The target is the transcriptional regulator MraZ from Methylobacillus flagellatus.

Target sequence: MFRGATSLNMDAKGRLAVPAKHRDALHAQSEGNLVLTAHPHRCLLLYPLPAWEPIQSKIMALSSFDRQSSALQRLLVGFAEDVELDGAGRLLVSPVLREFAGFEKQVMLVGQGSHFELWSMEAWRAQLQQVMSAESVELPDELEGFSL

Starting minibinder sequence: GREEKKAEVLAILKEMARLMMAFEDFMFAALDAAEEKGISDDEFDVFQSGAEAVYDRKMAPISDRLMRVLRRKNN

Backbone model:
């Protein structure tokens, strides 16, 4: 569904323009209504609202007294912000989320199938450098069975 | 077998990462130059869109090769 990585320029107000190649699908899925939230790896997650709702429901069904579940709820749902694409296909990243992710002028938008990740250029470069230094890769069993 | 498939996948992921890093370096240098020359954001967006089309064209065969390796059964 959503794939590829491209850099976006943040304007003075903190807006990012979603590339034209994704706008039709985002409007078809969500009428431009999106959710932006924080991820433990210091990137942001950007979901069409209908894709986010079942994820939020599952996260909120976790026990609030369990430390890991409570931390996940606090981060993924507690930081979640509704955002809407404007007439130019832009969305606003709040100052809190910009600070969390370390955003400056350029931000990397990474397609992840049903949603996107948003990374600072520095954090994204670190992810790529980890790939370059890796000596092995883990392959999930789901990927092993494609051609049988 | 499985270890050979893992090695092929890793090599392709490194090739993809290398292309991504090179494109980022190129776009960063292009943005710096555009700011020095006073190029408008709208004019830079046109340039960036063209550069991204070239990048996508170079990435597509690498991505296709990754999917073919992932689909291949282990033996």
């Amino acid at each position: 569904m959503f794939r590829g990585a491209t850099s976006l320029n943040m304007d003075a107000k903190g807006r990012l323009a979603v590339p034209a190649k994704h706008r039709d699908a985002l409007h078809a899925q969500s009428e431009g209504n999106l959710v932006l939230t924080a991820h433990p790896h210091r990137c942001l997650l950007l979901y069409p609202l209908p894709a986010w709702e079942p994820i939020q429901s599952k996260i909120m069904a976790l026990s609030s007294f369990d430390r890991q579940s409570s931390a996940l709820q606090r981060l993924l749902v507690g930081f979640a912000e509704d955002v809407e694409l404007d007439g130019a296909g832009r969305l606003l990243v709040s100052p809190v989320l910009r600070e969390f992710a370390g955003f400056e002028k350029q931000v990397m938008l990474v397609g992840q199938g049903s949603h996107f990740e948003l990374w600072s250029m520095e954090a994204w470069r670190a992810q790529l450098q980890q790939v370059m230094s890796a000596e092995s890769v883990e392959l999930p069993d789901e990927l092993e069975g494609f051609s049988l | 077998g499985r270890e050979e498939k893992k090695a092929e996948v890793l090599a392709i992921l490194k090739e993809m990462a290398r292309l991504m890093m090179a494109f980022e370096d190129f776009m960063f240098a292009a943005l710096d130059a555009a700011e020095e020359k006073g190029i408008s954001d709208d004019e830079f967006d046109v340039f960036q869109s063209g550069a991204e089309a070239v990048y996508d064209r170079k990435m597509a065969p690498i991505s296709d090769r990754l999917m073919r390796v992932l689909r291949r059964k282990n033996n």

Every structure described here, and every gain, loss or lack of change in binding, was computed rather than measured.

## Candidate 1: R2N and A17V

With R2N and A17V, both in the binder's first helix, predicted binding came out stronger than for the starting design, and this candidate became the current lead. R2 had formed a salt bridge with target E144 and a hydrogen bond to the backbone of target L139, whereas N2 only grazed L139. Binder L70 and N74 also lost their contacts with target F146 and E144, respectively.

V17 lay against target L128, V131 and M132, as alanine had. Its extra bulk probably filled this hydrophobic patch better, although this comparison alone could not separate the two mutations.

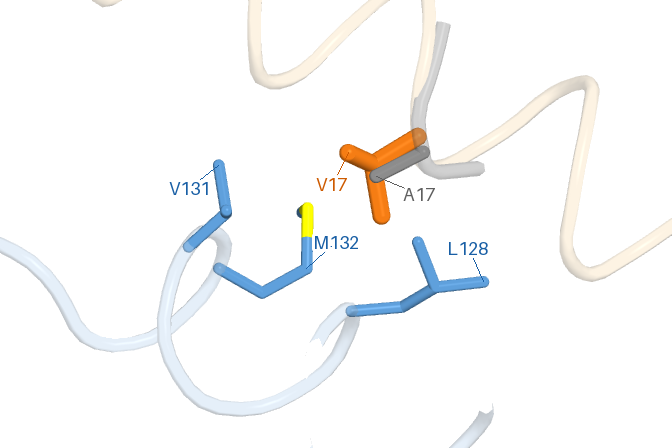
A17V beside target L128, V131 and M132, with the old side chain in gray, the new one in orange and target residues in blue. In every panel, a dashed line is a polar contact in that particular model; the text goes by what most predictions agree on, which may be fewer bonds.

## Candidate 2: Q48R

Once Q48R was in the second helix, predicted affinity was much higher, and the mutation was carried forward. Arginine kept glutamine's hydrogen bond to the backbone of target S7, gave up another to that residue, and settled against target T6 and P19. Binder F28 gained contacts with target S7 and Q106, and binder M21 a backbone hydrogen bond to target R125, while some contacts from binder M20, L31 and E52 disappeared. The longer side chain may have seated the binder better along the target's strand.

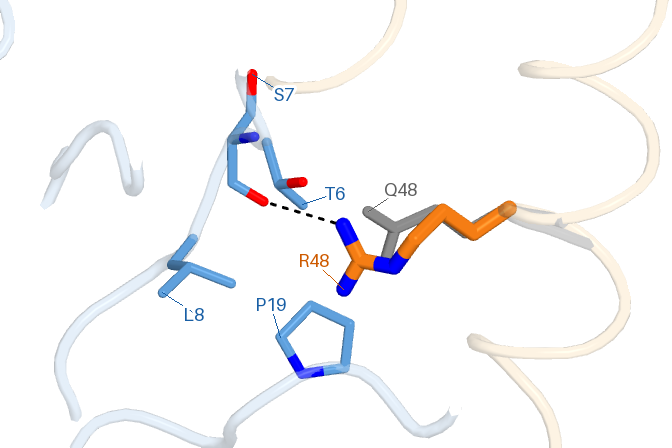
Q48R near target T6, S7, L8 and P19, with the old binder laid onto the new pose.

## Candidate 3: L31W

When L31W was introduced, the computed verdict was a large impairment, so the current lead stood. From the first helix, leucine had rested along target strand residues S7, L8 and N9. Tryptophan reached only N9, and binder D32 lost its hydrogen bond to that residue. A new contact between binder R71 and target L148 did not compensate. The rigid ring system probably could not follow the surface that leucine fitted.

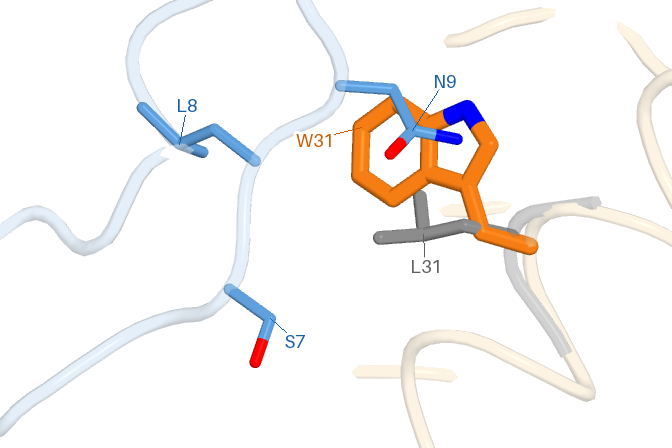
L31W beside target S7, L8 and N9.

## Candidate 4: E24L

The predicted effect of E24L on binding was detrimental, and it was dropped. In the first helix, E24 had touched target M108 and M121 while forming a hydrogen bond with target W124 and a salt bridge with target R125. Leucine kept only the methionine contacts, and binder M21 also lost its hold on target R125. Despite its hydrophobic neighbors, this site appeared to need the polar interactions of a carboxylate.

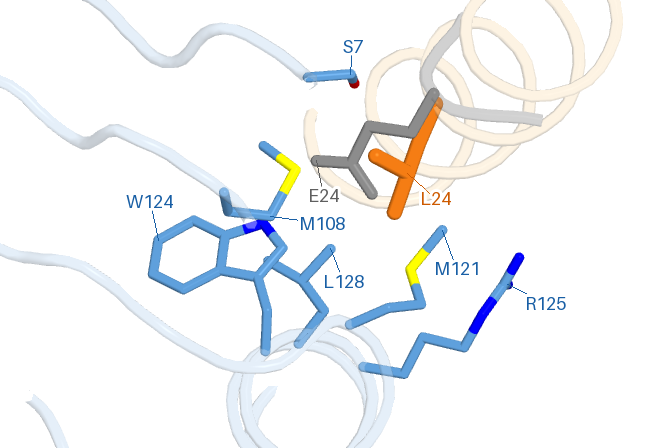
E24L among target M108, M121, W124 and R125.

## Candidate 5: L10I

With L10I, modelled binding came out about equal to that of the current lead, which was retained. Both side chains reached from the first helix to the target loop at A134, E135 and S136, though only leucine extended to V137. The loop seemed to tolerate different branching in a hydrophobic side chain of the same size.

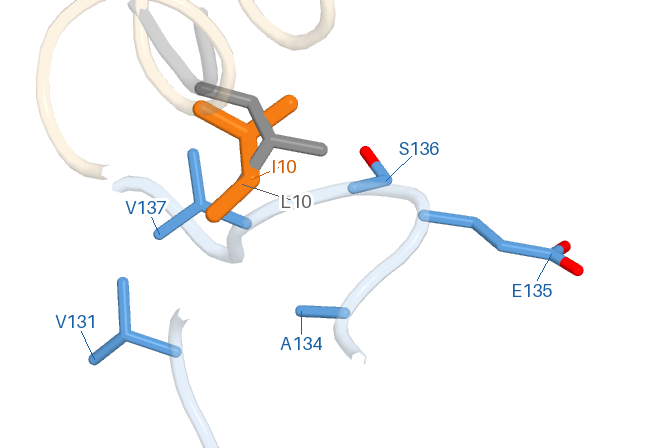
L10I alongside target A134, E135, S136 and V137.

## Candidate 6: K73A

Once K73A was in the sequence, expected affinity was essentially unchanged, and the mutation was not kept. Neither lysine nor alanine made a lasting target contact from this loop near the binder's C terminus, which plausibly explains the result. Binder L10 lost its contact with target V137 at no evident cost.

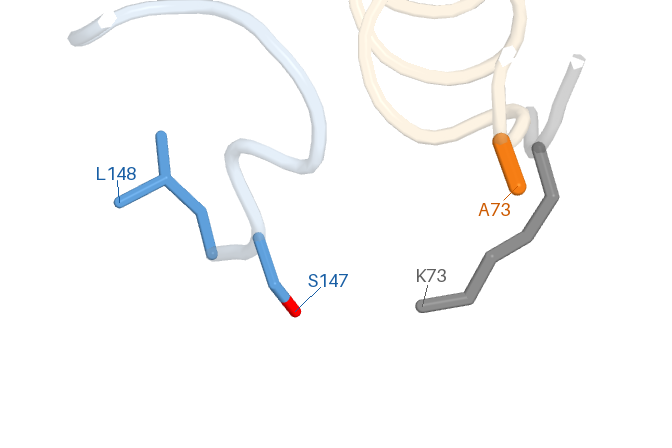
K73A with target S147 and L148.

## Candidate 7: V17A

When V17A restored the starting residue, the prediction was impaired binding, so valine stayed. Alanine touched only target M132, where valine had also covered L128 and V131. Binder M20 and M21 picked up contacts with target L128 and M132, respectively, but binder K14 lost its hydrogen bond to the M132 backbone. This reversal isolated position 17 and supported the inference that valine's bulk had contributed in candidate 1.

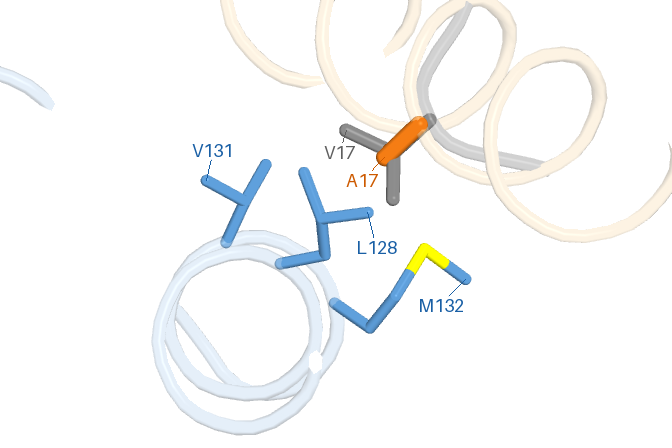
V17A facing target L128, V131 and M132.

## Candidate 8: E52Q

The computed effect of E52Q on binding was unfavorable, and the current lead kept its glutamate. E52, in the second helix, had formed a salt bridge with target K21, which glutamine hardly contacted. Binder L10 and M67 also lost touch with target V137 and F146, respectively. Because glutamine is close to glutamate in size and shape, the missing negative charge was the likeliest cause.

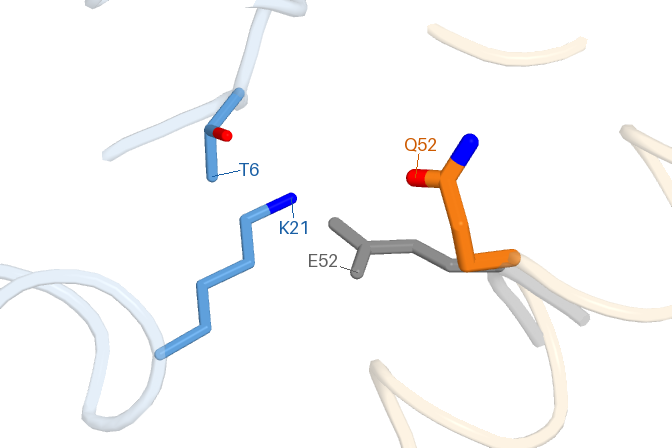
E52Q near target T6 and K21.

## Candidate 9: L70V

With L70V, predicted binding was roughly level with the current lead, and leucine was retained. Near the end of the second helix, L70 had made only glancing contacts with target L139, L143 and F146, while valine sat more firmly against L143 alone. The exchange suggested a loosely fitted edge of the interface, where either hydrophobic residue could serve.

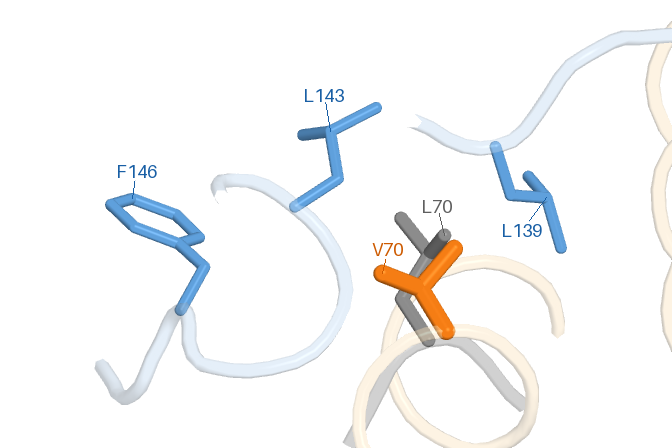
L70V with target L139, L143 and F146.

## Candidate 10: K6M and K14A

Once K6M and K14A were in the first helix, predicted affinity was much lower, and neither was kept. M6 made closer contact with target V137 than lysine had. K14, however, had lain across target V131 and M132 and hydrogen-bonded to the backbones of M132 and A134, and alanine retained only a faint contact with M132.

The binder shifted, separating its K5 and V9 from target L139 and its L10 from target A134. Losing a lysine anchor at the end of the target helix was a plausible cause, but neither mutation was tested alone.

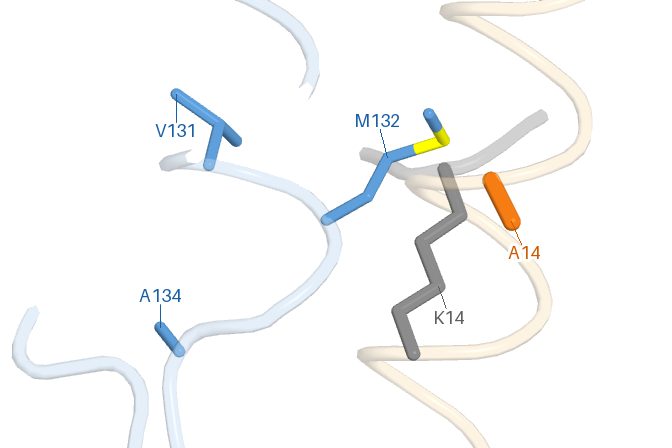
K14A beside target V131, M132 and A134.

## Candidate 11: E24S and D45V

When E24S and D45V were introduced, the modelled verdict was weaker binding, and the pair was set aside. Of glutamate's target partners, serine kept M108 but lost M121, W124 and R125. In the second helix, valine made no lasting contact where D45 had hydrogen-bonded to the backbone of target A20 and paired with target R23.

Binder D42 also lost its salt bridge to target R23, and binder M21 its contacts with target R125, although binder M20 gained one with target L128. Each mutation removed an acid facing an arginine, so either or both could have been responsible.

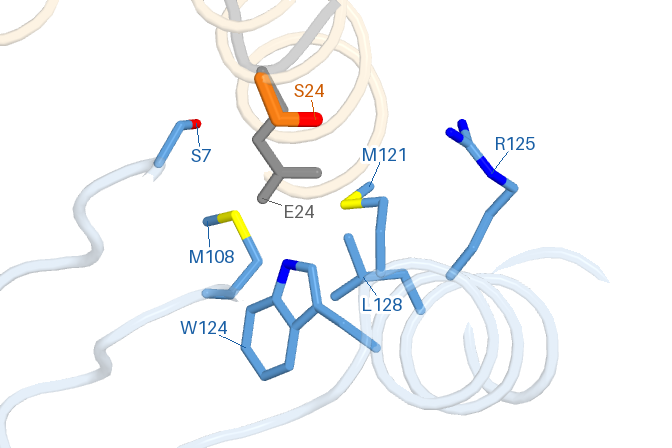
E24S among target M108, M121, W124 and R125.

## Candidate 12: M16Q

The predicted effect of M16Q on binding was favorable, and this candidate became the current lead. Neither residue at this first-helix position made a persistent target contact. Elsewhere, binder N2 gained a hydrogen bond and binder K6 a salt bridge to target E142, binder L70 met target P140, and binder M67 left target F146. Any benefit was presumably indirect, since contacts at position 16 did not explain it.

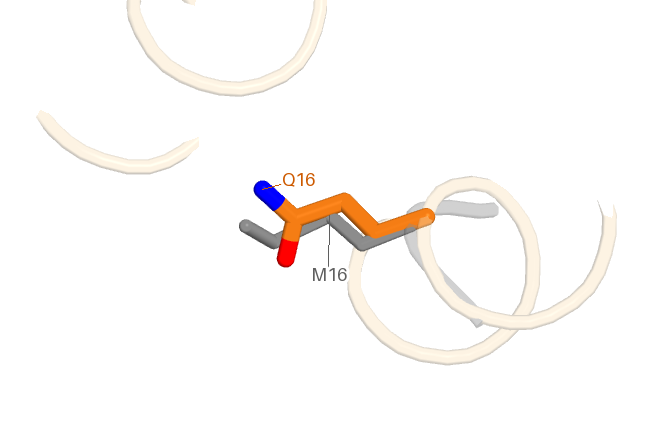
M16Q, with no target residue close enough to be drawn.

## Candidate 13: D32Q and E35N

With D32Q and E35N, computed binding came out far weaker than for the current lead, so both acids stayed. Each had formed a salt bridge from the first helix to target K105, and D32 had also hydrogen-bonded to target N9. N35 took over bonding to N9, but Q32 merely brushed target Q106 and both salt bridges vanished. Binder F28 lost target S7, and binder N2 and K6 lost target E142. Neutral amides apparently could not replace the charge here, though each mutation's share remained unresolved.

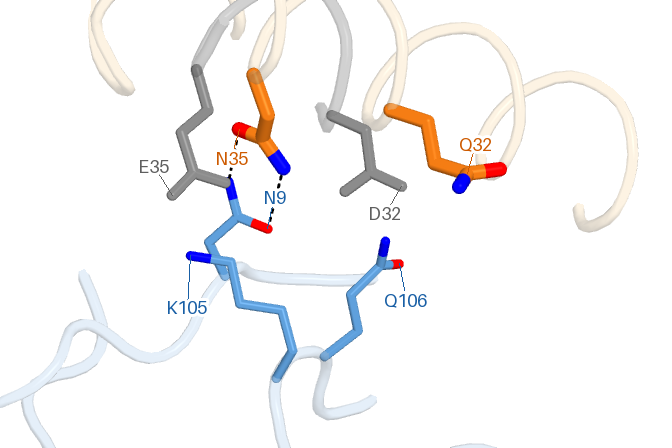
D32Q and E35N near target N9, K105 and Q106.

## Candidate 14: V17A

Once V17A was placed in the lead that now carried Q16, expected affinity was lower, and valine was again retained. As before, alanine kept target M132 but lost L128 and V131. The contacts with target E142 and P140 that had accompanied M16Q disappeared, and new ones from binder K6, M21 and M67 did not make up the difference. The same result in two backgrounds strengthened the case that alanine underfilled this patch.

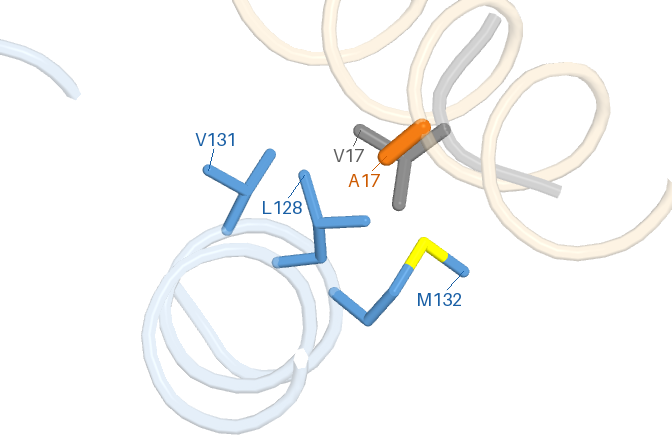
V17A against target L128, V131 and M132.

## Candidate 15: L31Q

When L31Q was introduced, binding was predicted to suffer, and the current lead stood. Glutamine touched target N9 but gave up leucine's contacts with S7 and L8. Binder E35 gained a hydrogen bond to target N9, while the links to target E142 and P140 were lost. Glutamine is much nearer leucine's size than tryptophan is, so hydrophobic character and shape probably mattered here as well as bulk.

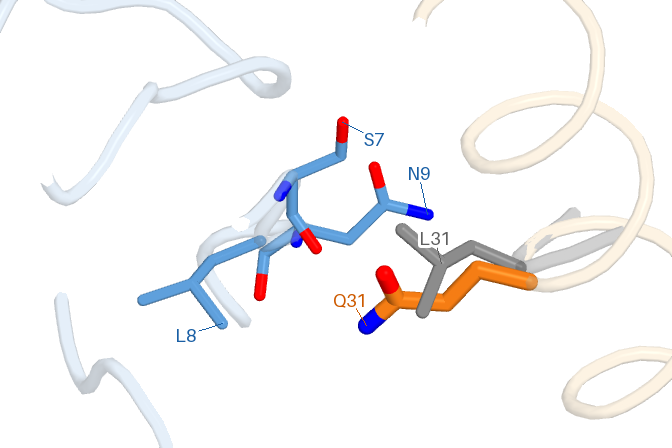
L31Q alongside target S7, L8 and N9.

## Candidate 16: R18V

The modelled effect of R18V on binding was neutral, and it was not adopted. Arginine and valine both leaned on target M132 from the first helix. The arginine had no salt bridge with the target to lose, so a short nonpolar side chain seemed able to do the same job.

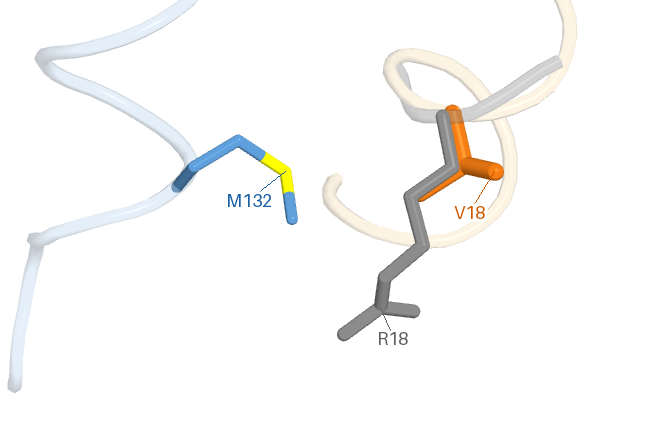
R18V next to target M132.

## Candidate 17: L31K

With L31K, predicted binding came out much weaker than for the current lead, and leucine remained. Like tryptophan and glutamine, lysine touched target N9 but not S7 or L8. Binder E35 gained a hydrogen bond to target N9, and binder N2 lost its bond to target E142. All three replacements thus appeared to forfeit leucine's fit along the strand, and lysine may have added the cost of partly burying a charge.

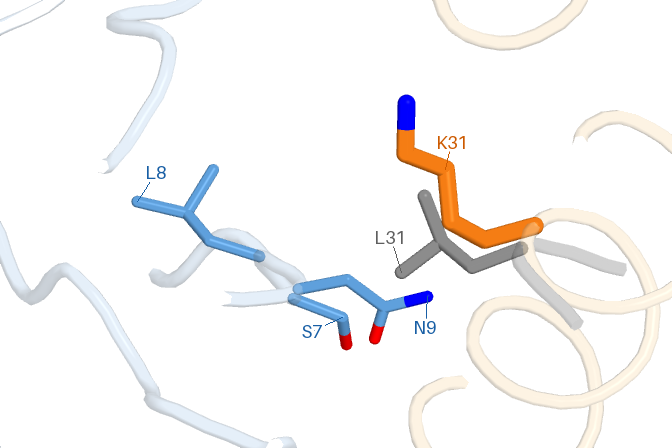
L31K beside target S7, L8 and N9.

## The final design and what the predictions favored

Candidate 12 ranked best overall. It carried R2N, M16Q, A17V and Q48R, had a confidently modelled interface, and was predicted to bind far better than the starting design.

Final sequence: GNEEKKAEVLAILKEQVRLMMAFEDFMFAALDAAEEKGISDDEFDVFRSGAEAVYDRKMAPISDRLMRVLRRKNN

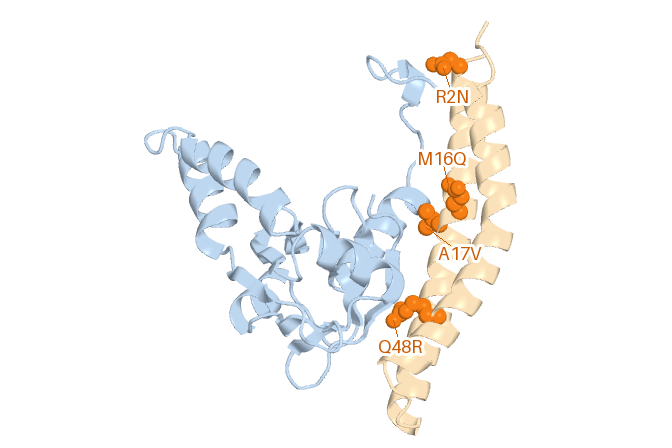
The final complex, with the target in pale blue, the binder in pale orange and side chains that differ from the start as orange spheres.

The predictions favored hydrophobic side chains of the right size at two sites on the binder's first helix: valine at 17, against target L128, V131 and M132, and leucine at 31, along target S7 to N9. On the second helix they favored arginine at 48, which bonded to the target S7 backbone, lay against target T6 and gave the largest predicted gain of any single step.

They also favored acids opposite the target's basic residues: binder E24 with target R125 and nearby W124, binder E52 with target K21, and the binder pair D32 and E35 with target K105. Binder K14, bonding to the target backbone at M132 and A134, and binder D45, facing target R23, looked worth keeping, though the evidence came only from double mutations. Binder M21, D25, F28 and D42 also formed part of the modelled interface but were never varied.

Binder positions 10, 18, 70 and 73 each tolerated the one replacement tried, and glutamine was preferred to methionine at 16 without touching the target. On these predictions, the changes to avoid were shrinking residue 17 to alanine, putting a bulky aromatic, polar or charged residue at 31, combining K6M with K14A, and removing negative charge opposite the target's lysines and arginines.